# Mutating a nanobody against a Wolbachia JAB domain-containing protein

The target, a JAB domain-containing protein from Wolbachia: MDSQVKADRYVRVNIGFSAKEAVQIIYLDKQNRLIRDEVYFGTIDEVHLSERKVVKKALSMEAASIILSHNHPGGSLEPSEDDKVMTRELVSACQGVGIELEDHIIMTDKGYCSFKEQRAVIN

The starting nanobody, numbered sequentially along the chain: QVQLVETGGGLVQPGGSLRLSCTASGFTSSKYLMTWYRQAPGKQRELVAVILGKKDKQNYTDSVRGRFTISRDNTKNMVYLQMNSLKPEDTAVYYCNVVVFGSWGQGTQVTVSS

Backbone model:
């Protein structure tokens, strides 16, 4: 499992390095106002985060754009091939209904990687 | 260890101002999407403001837009929430967070009443 898990203070909620992966979706309206966010604990695969589910939620909130973020505790800043495929599919699904995927942010213990800043999948 | 400490809350009259501070330790806050949330008694936690990226792109909920400003000082590893024109409905415990890490501080109470 995750050999980078530090002791042991799990009960103190001081769990940054040992935290499980999480996915955050931030929904924005046409005026770039925050509507709300949703947080799922687990990897993208474990939480069964599908393009259909994201699009359905975004439409129900009348969102015009979304920001996706997730963390890789102890992982590389470089997007994985799975991250790229998922992002590509989500961009396509959102475009199909007039919603922009504004960015996908990967956060690690070393910093963050923005798909938009790296021009990876998102322009 | 990752830690977030909110300070600057207090009792203020309607129309007043407060500046909340979020001190980060154990990580470099400029490398993360930082958020402010609030929770009033008996209500769900509510997203208030987000600051993202090297350009400090900022987004706000409609209820606070024009009154609240999120900012950060990367030399001090701090994030701020300047709250102006406070209303009784802004009464809540305010939290700063990096949501995907599950790192929550104790919060700071803001009470707006005459």
């Amino acid at each position: 499992m995750d050999s980078q898990v530090k002791a042991d203070r799990y009960v103190r909620v001081n769990i940054g390095f040992s935290a499980k992966e999480a996915v955050q979706i931030i929904y924005l309206d046409k005026q770039n106002r925050l509507i709300r966010d949703e947080v799922y604990f687990g990897t993208i695969d474990e939480v069964h985060l599908s393009e259909r589910k994201v699009v359905k939620k975004a439409l129900s909130m009348e969102a015009a754009s979304i920001i996706l973020s997730h963390n890789h505790p102890g992982g590389s800043l470089e997007p994985s091939e799975d991250d790229k495929v998922m992002t590509r599919e989500l961009v396509s699904a959102c475009q199909g209904v007039g919603i922009e995927l504004e960015d996908h942010i990967i956060m690690t213990d070393k910093g963050y990687c923005s798909f938009k800043e790296q021009r990876a999948v998102i322009n | 260890q990752v830690q977030l400490v909110e300070t600057g809350g207090g009792l203020v009259q309607p129309g007043g101002s407060l500046r909340l501070s979020c001190t980060a330790s154990g990580f470099t806050s400029s490398k993360y999407l930082m958020t402010w949330y609030r929770q009033a008694p008996g209500k769900q936690r509510e997203l208030v403001a987000v600051i993202l990226g090297k350009k400090d792109k900022q987004n706000y909920t409609d209820s606070v837009r024009g009154r609240f400003t999120i900012s950060r000082d990367n030399t001090k590893n701090m994030v701020y929430l300047q709250m102006n024109s406070l209303k009784p409905e802004d009464t809540a415990v305010y939290y700063c967070n990096v949501v995907v890490f599950g790192s929550w501080g104790q919060g700071t109470q803001v009470t707006v009443s005459s």

Every structure and every verdict on binding here came from computation, and none from experiment.

## Trial 1: V98A

We began with V98A in CDR3, which left predicted binding essentially unchanged. Val98 had rested against the target's Met107, whereas the shorter alanine kept no consistent contact, so that hydrophobic touch was apparently dispensable. The starting design remained the incumbent, our best so far.

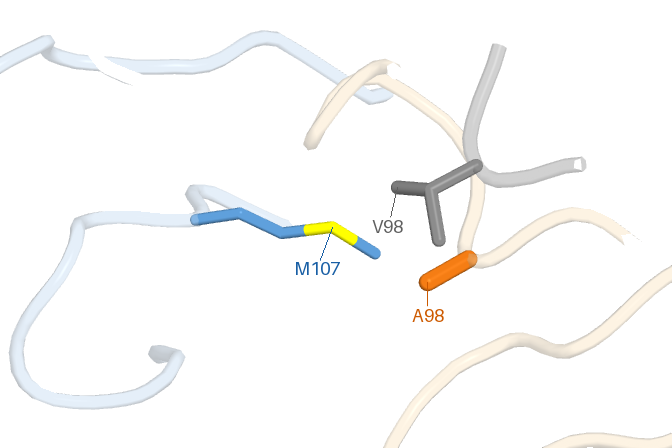
V98A beside the target's Met107, with the old side chain in gray, the new one in orange and target residues in blue. These views use one predicted model apiece and draw its polar contacts as dashes; the text goes by what most predictions agree on, which may be fewer bonds.

## Trial 2: S30R and T35D

Two CDR1 mutations, S30R and T35D, sharply reduced predicted binding. Ser30 had only grazed the target's Tyr112, and Thr35 its Gln24. The variant could not be placed reliably on the target, and we kept neither mutation. A charge at the interface is costly to strip of water, which may have mattered, but either substitution could have been responsible.

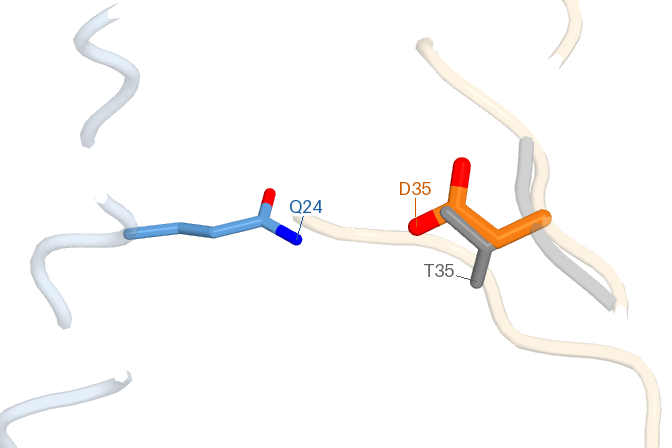
T35D near the target's Gln24, with the variant laid onto the incumbent's pose.

## Trial 3: L33I and K57P

With L33I in CDR1 and K57P in CDR2, the nanobody became a far poorer predicted binder. Leu33 had lain against the target's Ile26 and Met107, while Lys57 formed a salt bridge with its Glu102. No dependable model of the complex emerged. Isoleucine branches closer to the backbone, and proline removes the charge and constrains the chain, so both were plausible culprits. The incumbent stayed.

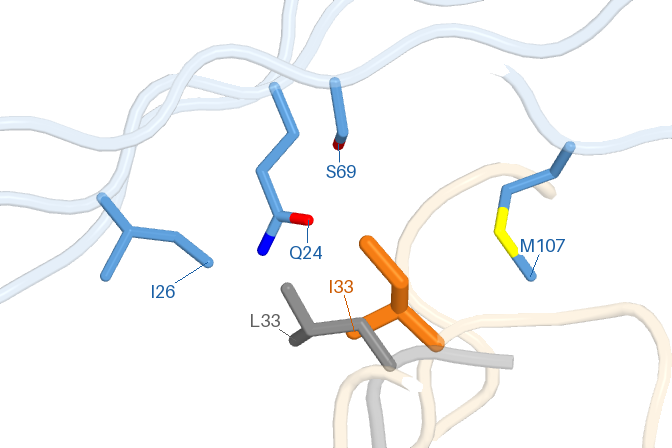
L33I among the target's Gln24, Ile26, Ser69 and Met107.

## Trial 4: L33T

On its own, L33T was predicted to be strongly deleterious, and we dropped it. The leucine's contacts with the target's Ile26 and Met107 gave way to an uncertain binding mode. Threonine is shorter and partly polar, and we can infer that this hydrophobic patch favored leucine's reach and shape.

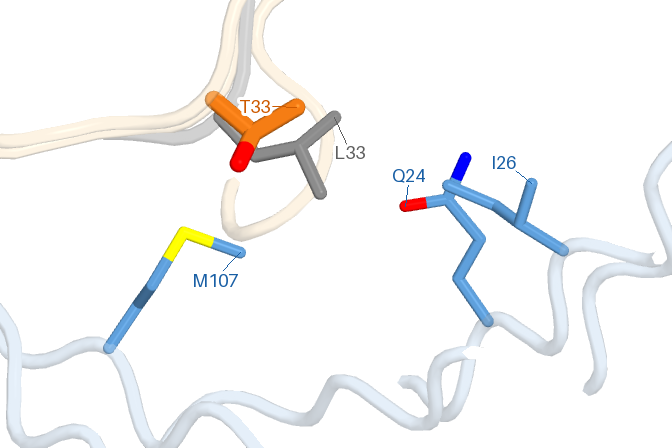
L33T near the target's Gln24, Ile26 and Met107, overlaid on the incumbent's pose.

## Trial 5: V99T

V99T in CDR3 was predicted to be about neutral. Valine had contacted the target's Gln24 and Val39, and the similarly shaped threonine kept only Gln24. The binder's Tyr37 also lost its packing against the target's Asp37, and its Val100 left the target's Ala22. These losses seemed to cost little, but the mutation was not retained.

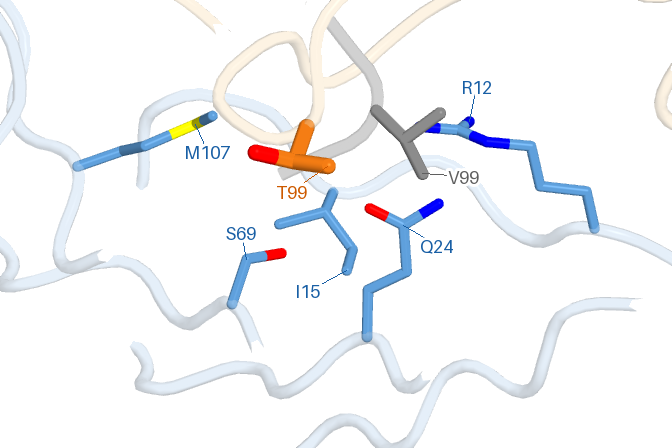
V99T with target residues including Gln24, Ser69 and Met107, the old binder laid onto the new pose.

## Trial 6: L52V and G102R

Combining L52V in CDR2 with G102R in CDR3 made little difference to predicted binding. Val52 preserved leucine's contact with the target's Ile105. Where Gly102 had skimmed the target's Ile15, arginine lay along its Lys20 and Phe41. The nanobody also moved: its Val50 reached the target's Ile26, its Val99 traded the target's Val39 for Met107, and its Val100 lost Met107. Gains and losses may have cancelled, and the incumbent stood.

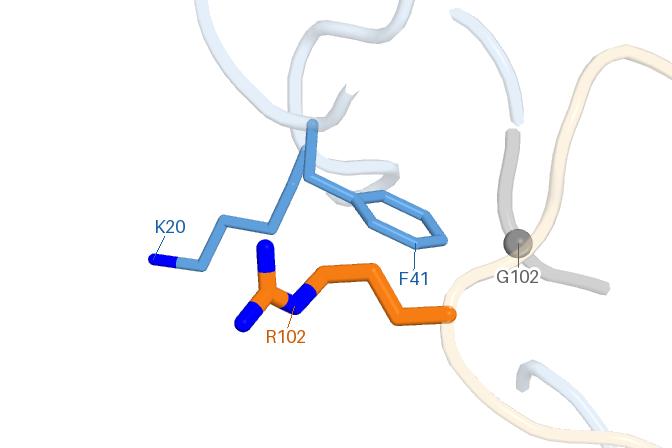
G102R beside the target's Lys20 and Phe41, with the old binder laid onto the new pose.

## Trial 7: V99Q

Predicted binding was about the same after V99Q. Glutamine kept valine's contact with the target's Val39 but not with Gln24, and as the binder repositioned, its Val100 came away from the target's Ala22. Position 99 had now tolerated two uncharged polar side chains, suggesting that valine contributed little that was special. We stayed with the starting design.

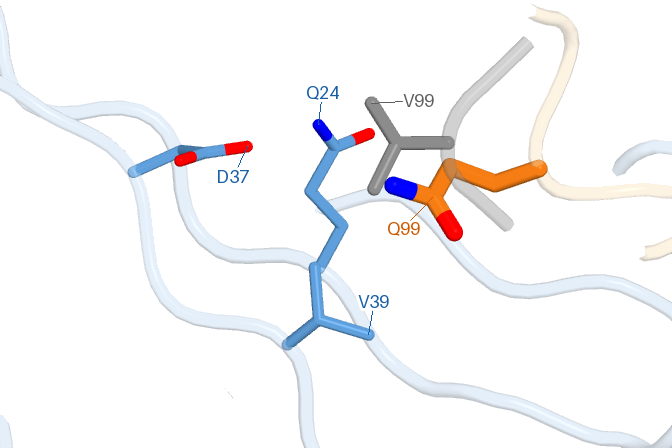
V99Q near the target's Gln24, Asp37 and Val39.

## Trial 8: L52R, D56G and F101W

The modelled interface improved with L52R and D56G in CDR2 and F101W in CDR3. Arg52 exchanged leucine's contact with the target's Ile105 for one with Ile67 and added a salt bridge to the target's Glu102. Arginine suits such a spot, having a nonpolar stem and a positive tip. Position 56 made no lasting contact before or after. Trp101 settled against the target's Phe17, where phenylalanine had merely brushed Ile15 and Thr108.

The backbones of the binder's Gly53 and Lys54 also gained hydrogen bonds to the target's Tyr112 and Glu117, respectively, although the binder's Lys57 came near the like-charged target Lys116. No mutation can be credited alone, and all three entered the new incumbent.

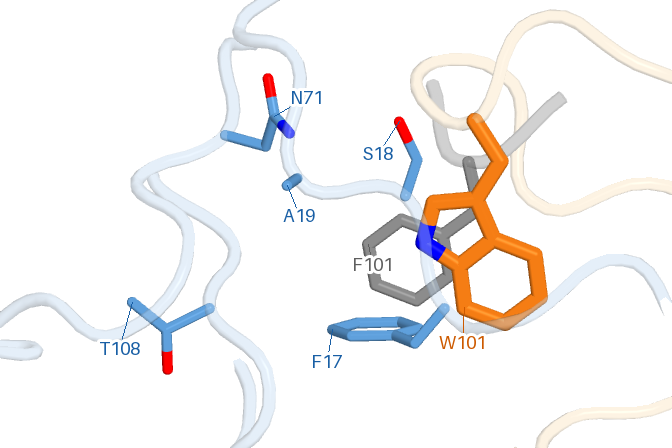
F101W among target residues including Phe17, Ala19 and Asn71.

## Trial 9: V99K

V99K caused a large drop in predicted binding and was discarded. In the incumbent, Val99 touched the target's Gln24, but with lysine there was no trustworthy docked arrangement. Threonine and glutamine had been tolerated, albeit in the starting design, so the likelier problem was bringing a full charge close to a partly hydrophobic surface.

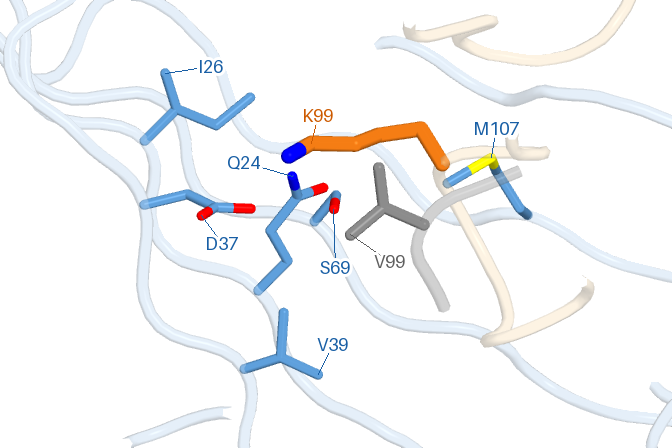
V99K near target residues including Gln24, Ile26, Val39 and Met107, overlaid on the incumbent's pose.

## Trial 10: N59F and G102D

The modelled interface deteriorated badly with N59F in CDR2 and G102D in CDR3. Asn59 had nestled against the target's Leu28 and Leu34 and hydrogen-bonded to the backbone of its Asn32, while Gly102 lay at the fringe of the target's Phe41. The variant's placement was unresolved. Phenylalanine cannot make that side-chain hydrogen bond, and aspartate may have suited the aromatic neighbor poorly, but the effects could not be separated. We kept neither.

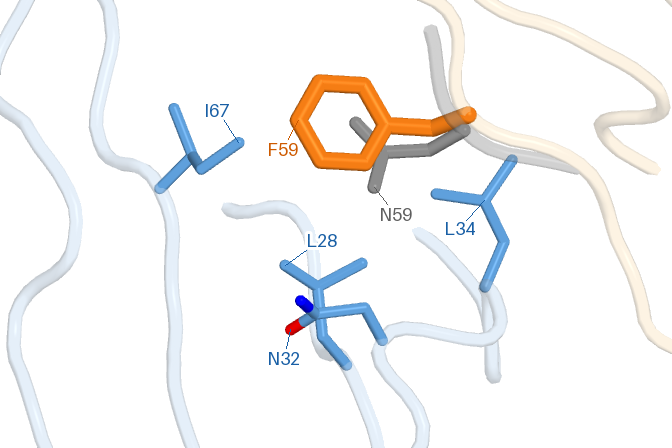
N59F beside the target's Leu28, Asn32, Leu34 and Ile67.

## Trial 11: Y32F and R52S

Y32F in CDR1, together with R52S, gave a much poorer predicted binder. Tyr32 had contacted the target's Phe17, Met107 and Gly111 and hydrogen-bonded to the backbones of its Thr108 and Asp109. Arg52 had engaged the target's Ile67 and Glu102. The pair removed both a hydroxyl and a salt-bridging charge, and with no credible complex to inspect, we could not tell which mattered. The incumbent held.

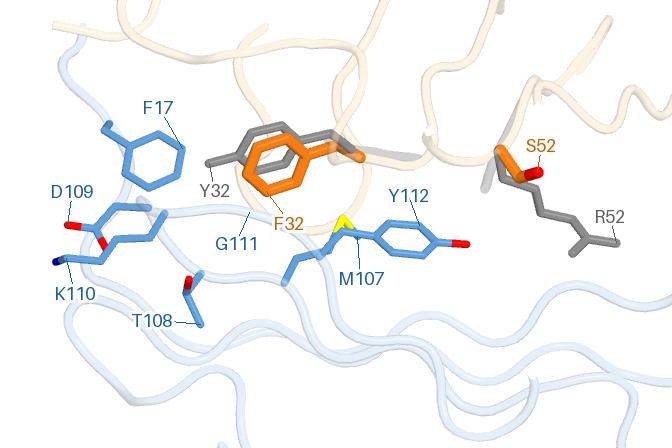
Y32F and R52S with target residues including Phe17, Met107, Thr108 and Asp109, the variant laid onto the incumbent's pose.

## Trial 12: K54N

K54N in CDR2 reduced predicted binding. The backbone of Lys54 had hydrogen-bonded to the target's Glu117. Asn54 still bonded to Glu117, its backbone bonded to the target's Tyr112, and the binder's Trp101 picked up the target's Ala19. These contacts do not explain the decline, though losing a positive charge near a glutamate might. Lysine stayed.

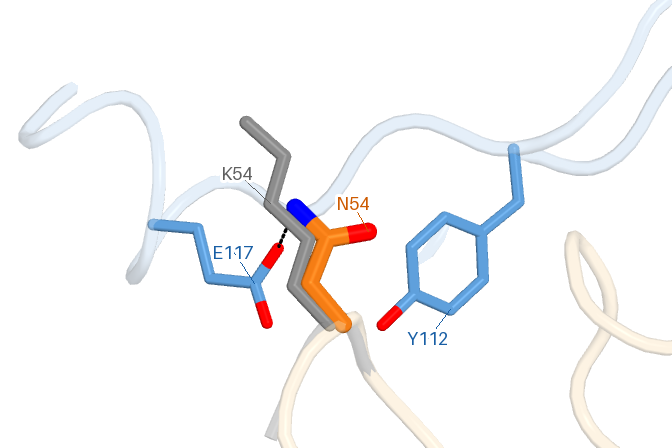
K54N beside the target's Tyr112 and Glu117.

## Trial 13: Y32A

Y32A was predicted to be beneficial. Alanine gave up tyrosine's packing and its hydrogen bonds to the target's Thr108 and Asp109, making only glancing contact with Met107 and Tyr112. The binder's Lys31 also lost a backbone hydrogen bond to that Tyr112. In exchange, the binder's Phe27, Arg52 and Val100 reached the target's Asp109, Ile105 and His70, respectively.

Removing the ring may have let the surrounding loops sit better. The result also made R52S the likelier culprit in trial 11, without proving it. This variant became the incumbent.

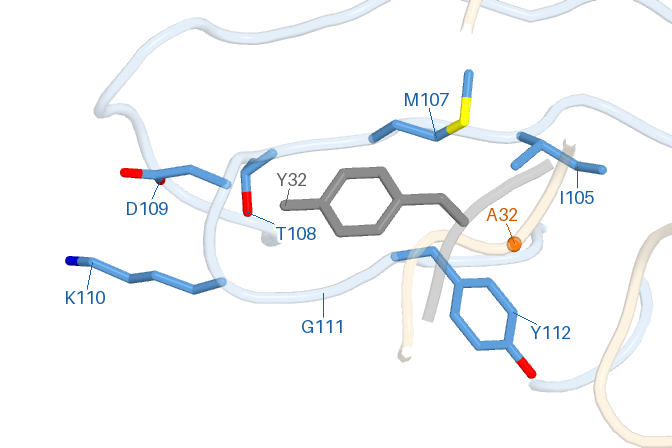
Y32A near target residues including Met107, Thr108, Asp109 and Tyr112.

## Trial 14: A32L and L33Y

With A32L and L33Y, the modelled interface deteriorated. Leu32 pressed more fully against the target's Met107 and Tyr112 than alanine had. Tyr33 abandoned the target's Ile26 and Met107 for Ile105 and a hydrogen bond to Asp103. Among other rearrangements, the binder's Arg52 lost the target's Ile105. Two larger neighboring side chains may have crowded this surface, and neither was carried forward.

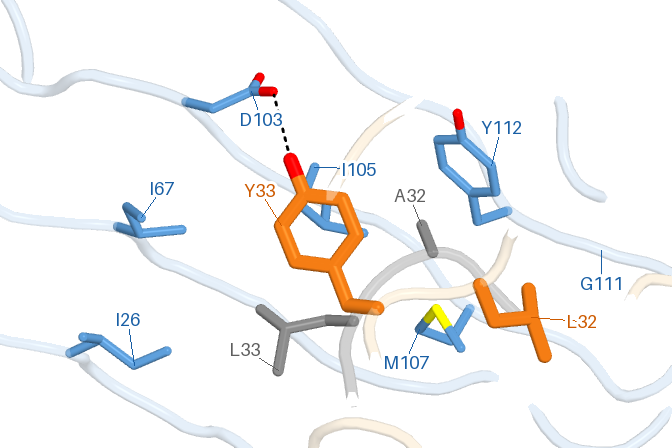
L33Y and A32L among target residues including Ile26, Asp103, Ile105, Met107 and Tyr112.

## Trial 15: A32E, L33G and N59P

The combination of A32E, L33G and N59P was predicted to be severely deleterious. Glu32 brought a charge against the target's Ile105 and Tyr112. Gly33 lost the target's Ile26 and scarcely reached Met107. Pro59 kept the target's Leu28 and Leu34 but lacked asparagine's hydrogen bond to the backbone of Asn32.

The binder's Ser30 and Trp101 gained contacts, while its Arg52, Lys54 and Thr61 lost some. Any of the three mutations could have contributed, and the incumbent remained.

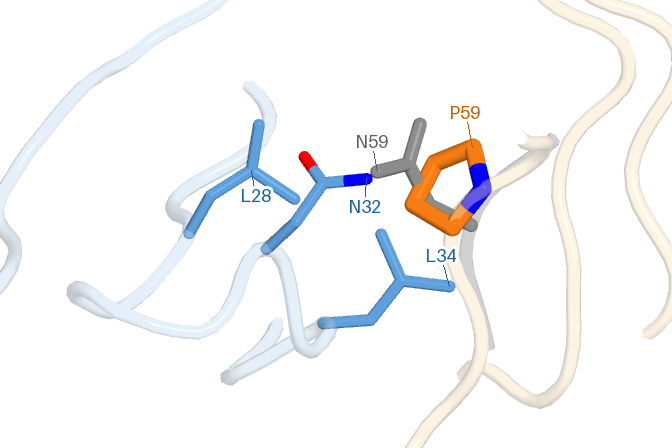
N59P beside the target's Leu28, Asn32 and Leu34.

## Trial 16: F27M and V99M

Predicted binding improved with F27M in CDR1 and V99M in CDR3. Met27 gave up phenylalanine's contact with the target's Asp109 and only brushed Met107. As the nanobody reseated, Met99 lay against the target's His70, Ile105 and Met107, in place of valine's Gln24 and Val39. The binder's Val100 left the target's His70 and Asn71 for Ala19, and its Trp101 gained the target's Ala22 and a backbone-to-backbone hydrogen bond with Lys20.

Long, flexible and uncharged, methionine plausibly suited that largely hydrophobic patch, but its effect was not isolated from F27M. We kept both.

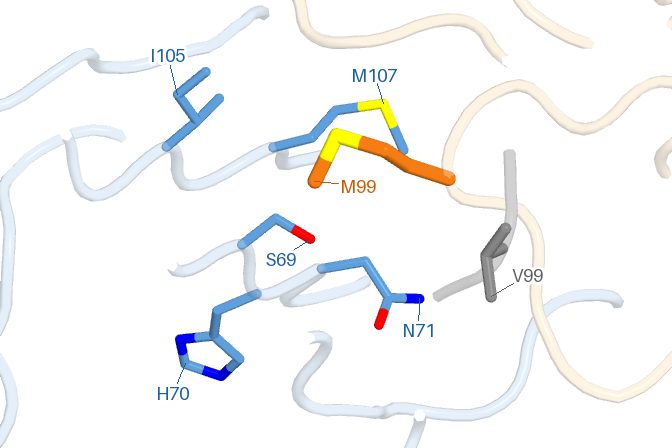
V99M with the target's Ser69, His70, Asn71, Ile105 and Met107, the old binder laid onto the new pose.

## What this target wants from a binder

The best design carried F27M, Y32A, L52R, D56G, V99M and F101W. It was a far better predicted binder than the start, with a confidently modelled interface.

Its sequence: QVQLVETGGGLVQPGGSLRLSCTASGMTSSKALMTWYRQAPGKQRELVAVIRGKKGKQNYTDSVRGRFTISRDNTKNMVYLQMNSLKPEDTAVYYCNVMVWGSWGQGTQVTVSS

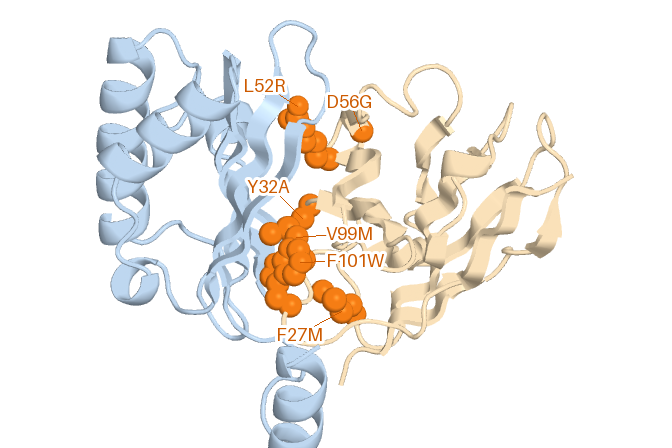
The final complex, with the target in pale blue, the binder in pale orange and side chains that differ from the start as orange spheres.

The predictions favor hydrophobic cover over the target's strands: binder Leu33 on Ile26, Met99 on Ile105 and Met107, and Trp101 on Ala22, Val39 and Phe41. They favor a small side chain at binder position 32, beside the target's Met107 and Tyr112.

Around that core, the favored design placed positive Arg52 and Lys57 by the target's Glu102, and Lys54 by its Glu117. Binder Asn59 combined packing with a hydrogen bond to the target's backbone. The framework contributed too, although it was never mutated: Leu47 and Thr61 covered the target's Leu34, Tyr37 hydrogen-bonded to its Gln24 and Asp37, and Asp62 paired with its Arg33.

The predictions argue against threonine at binder position 33, lysine at 99 and asparagine at 54, each tested alone. Every other replacement of Leu33, and both replacements of Asn59, also fared worse, though only in combinations. Above all, they favor judging the whole interface, since a residue rich in contacts, as the binder's Tyr32 was, can still be worth removing.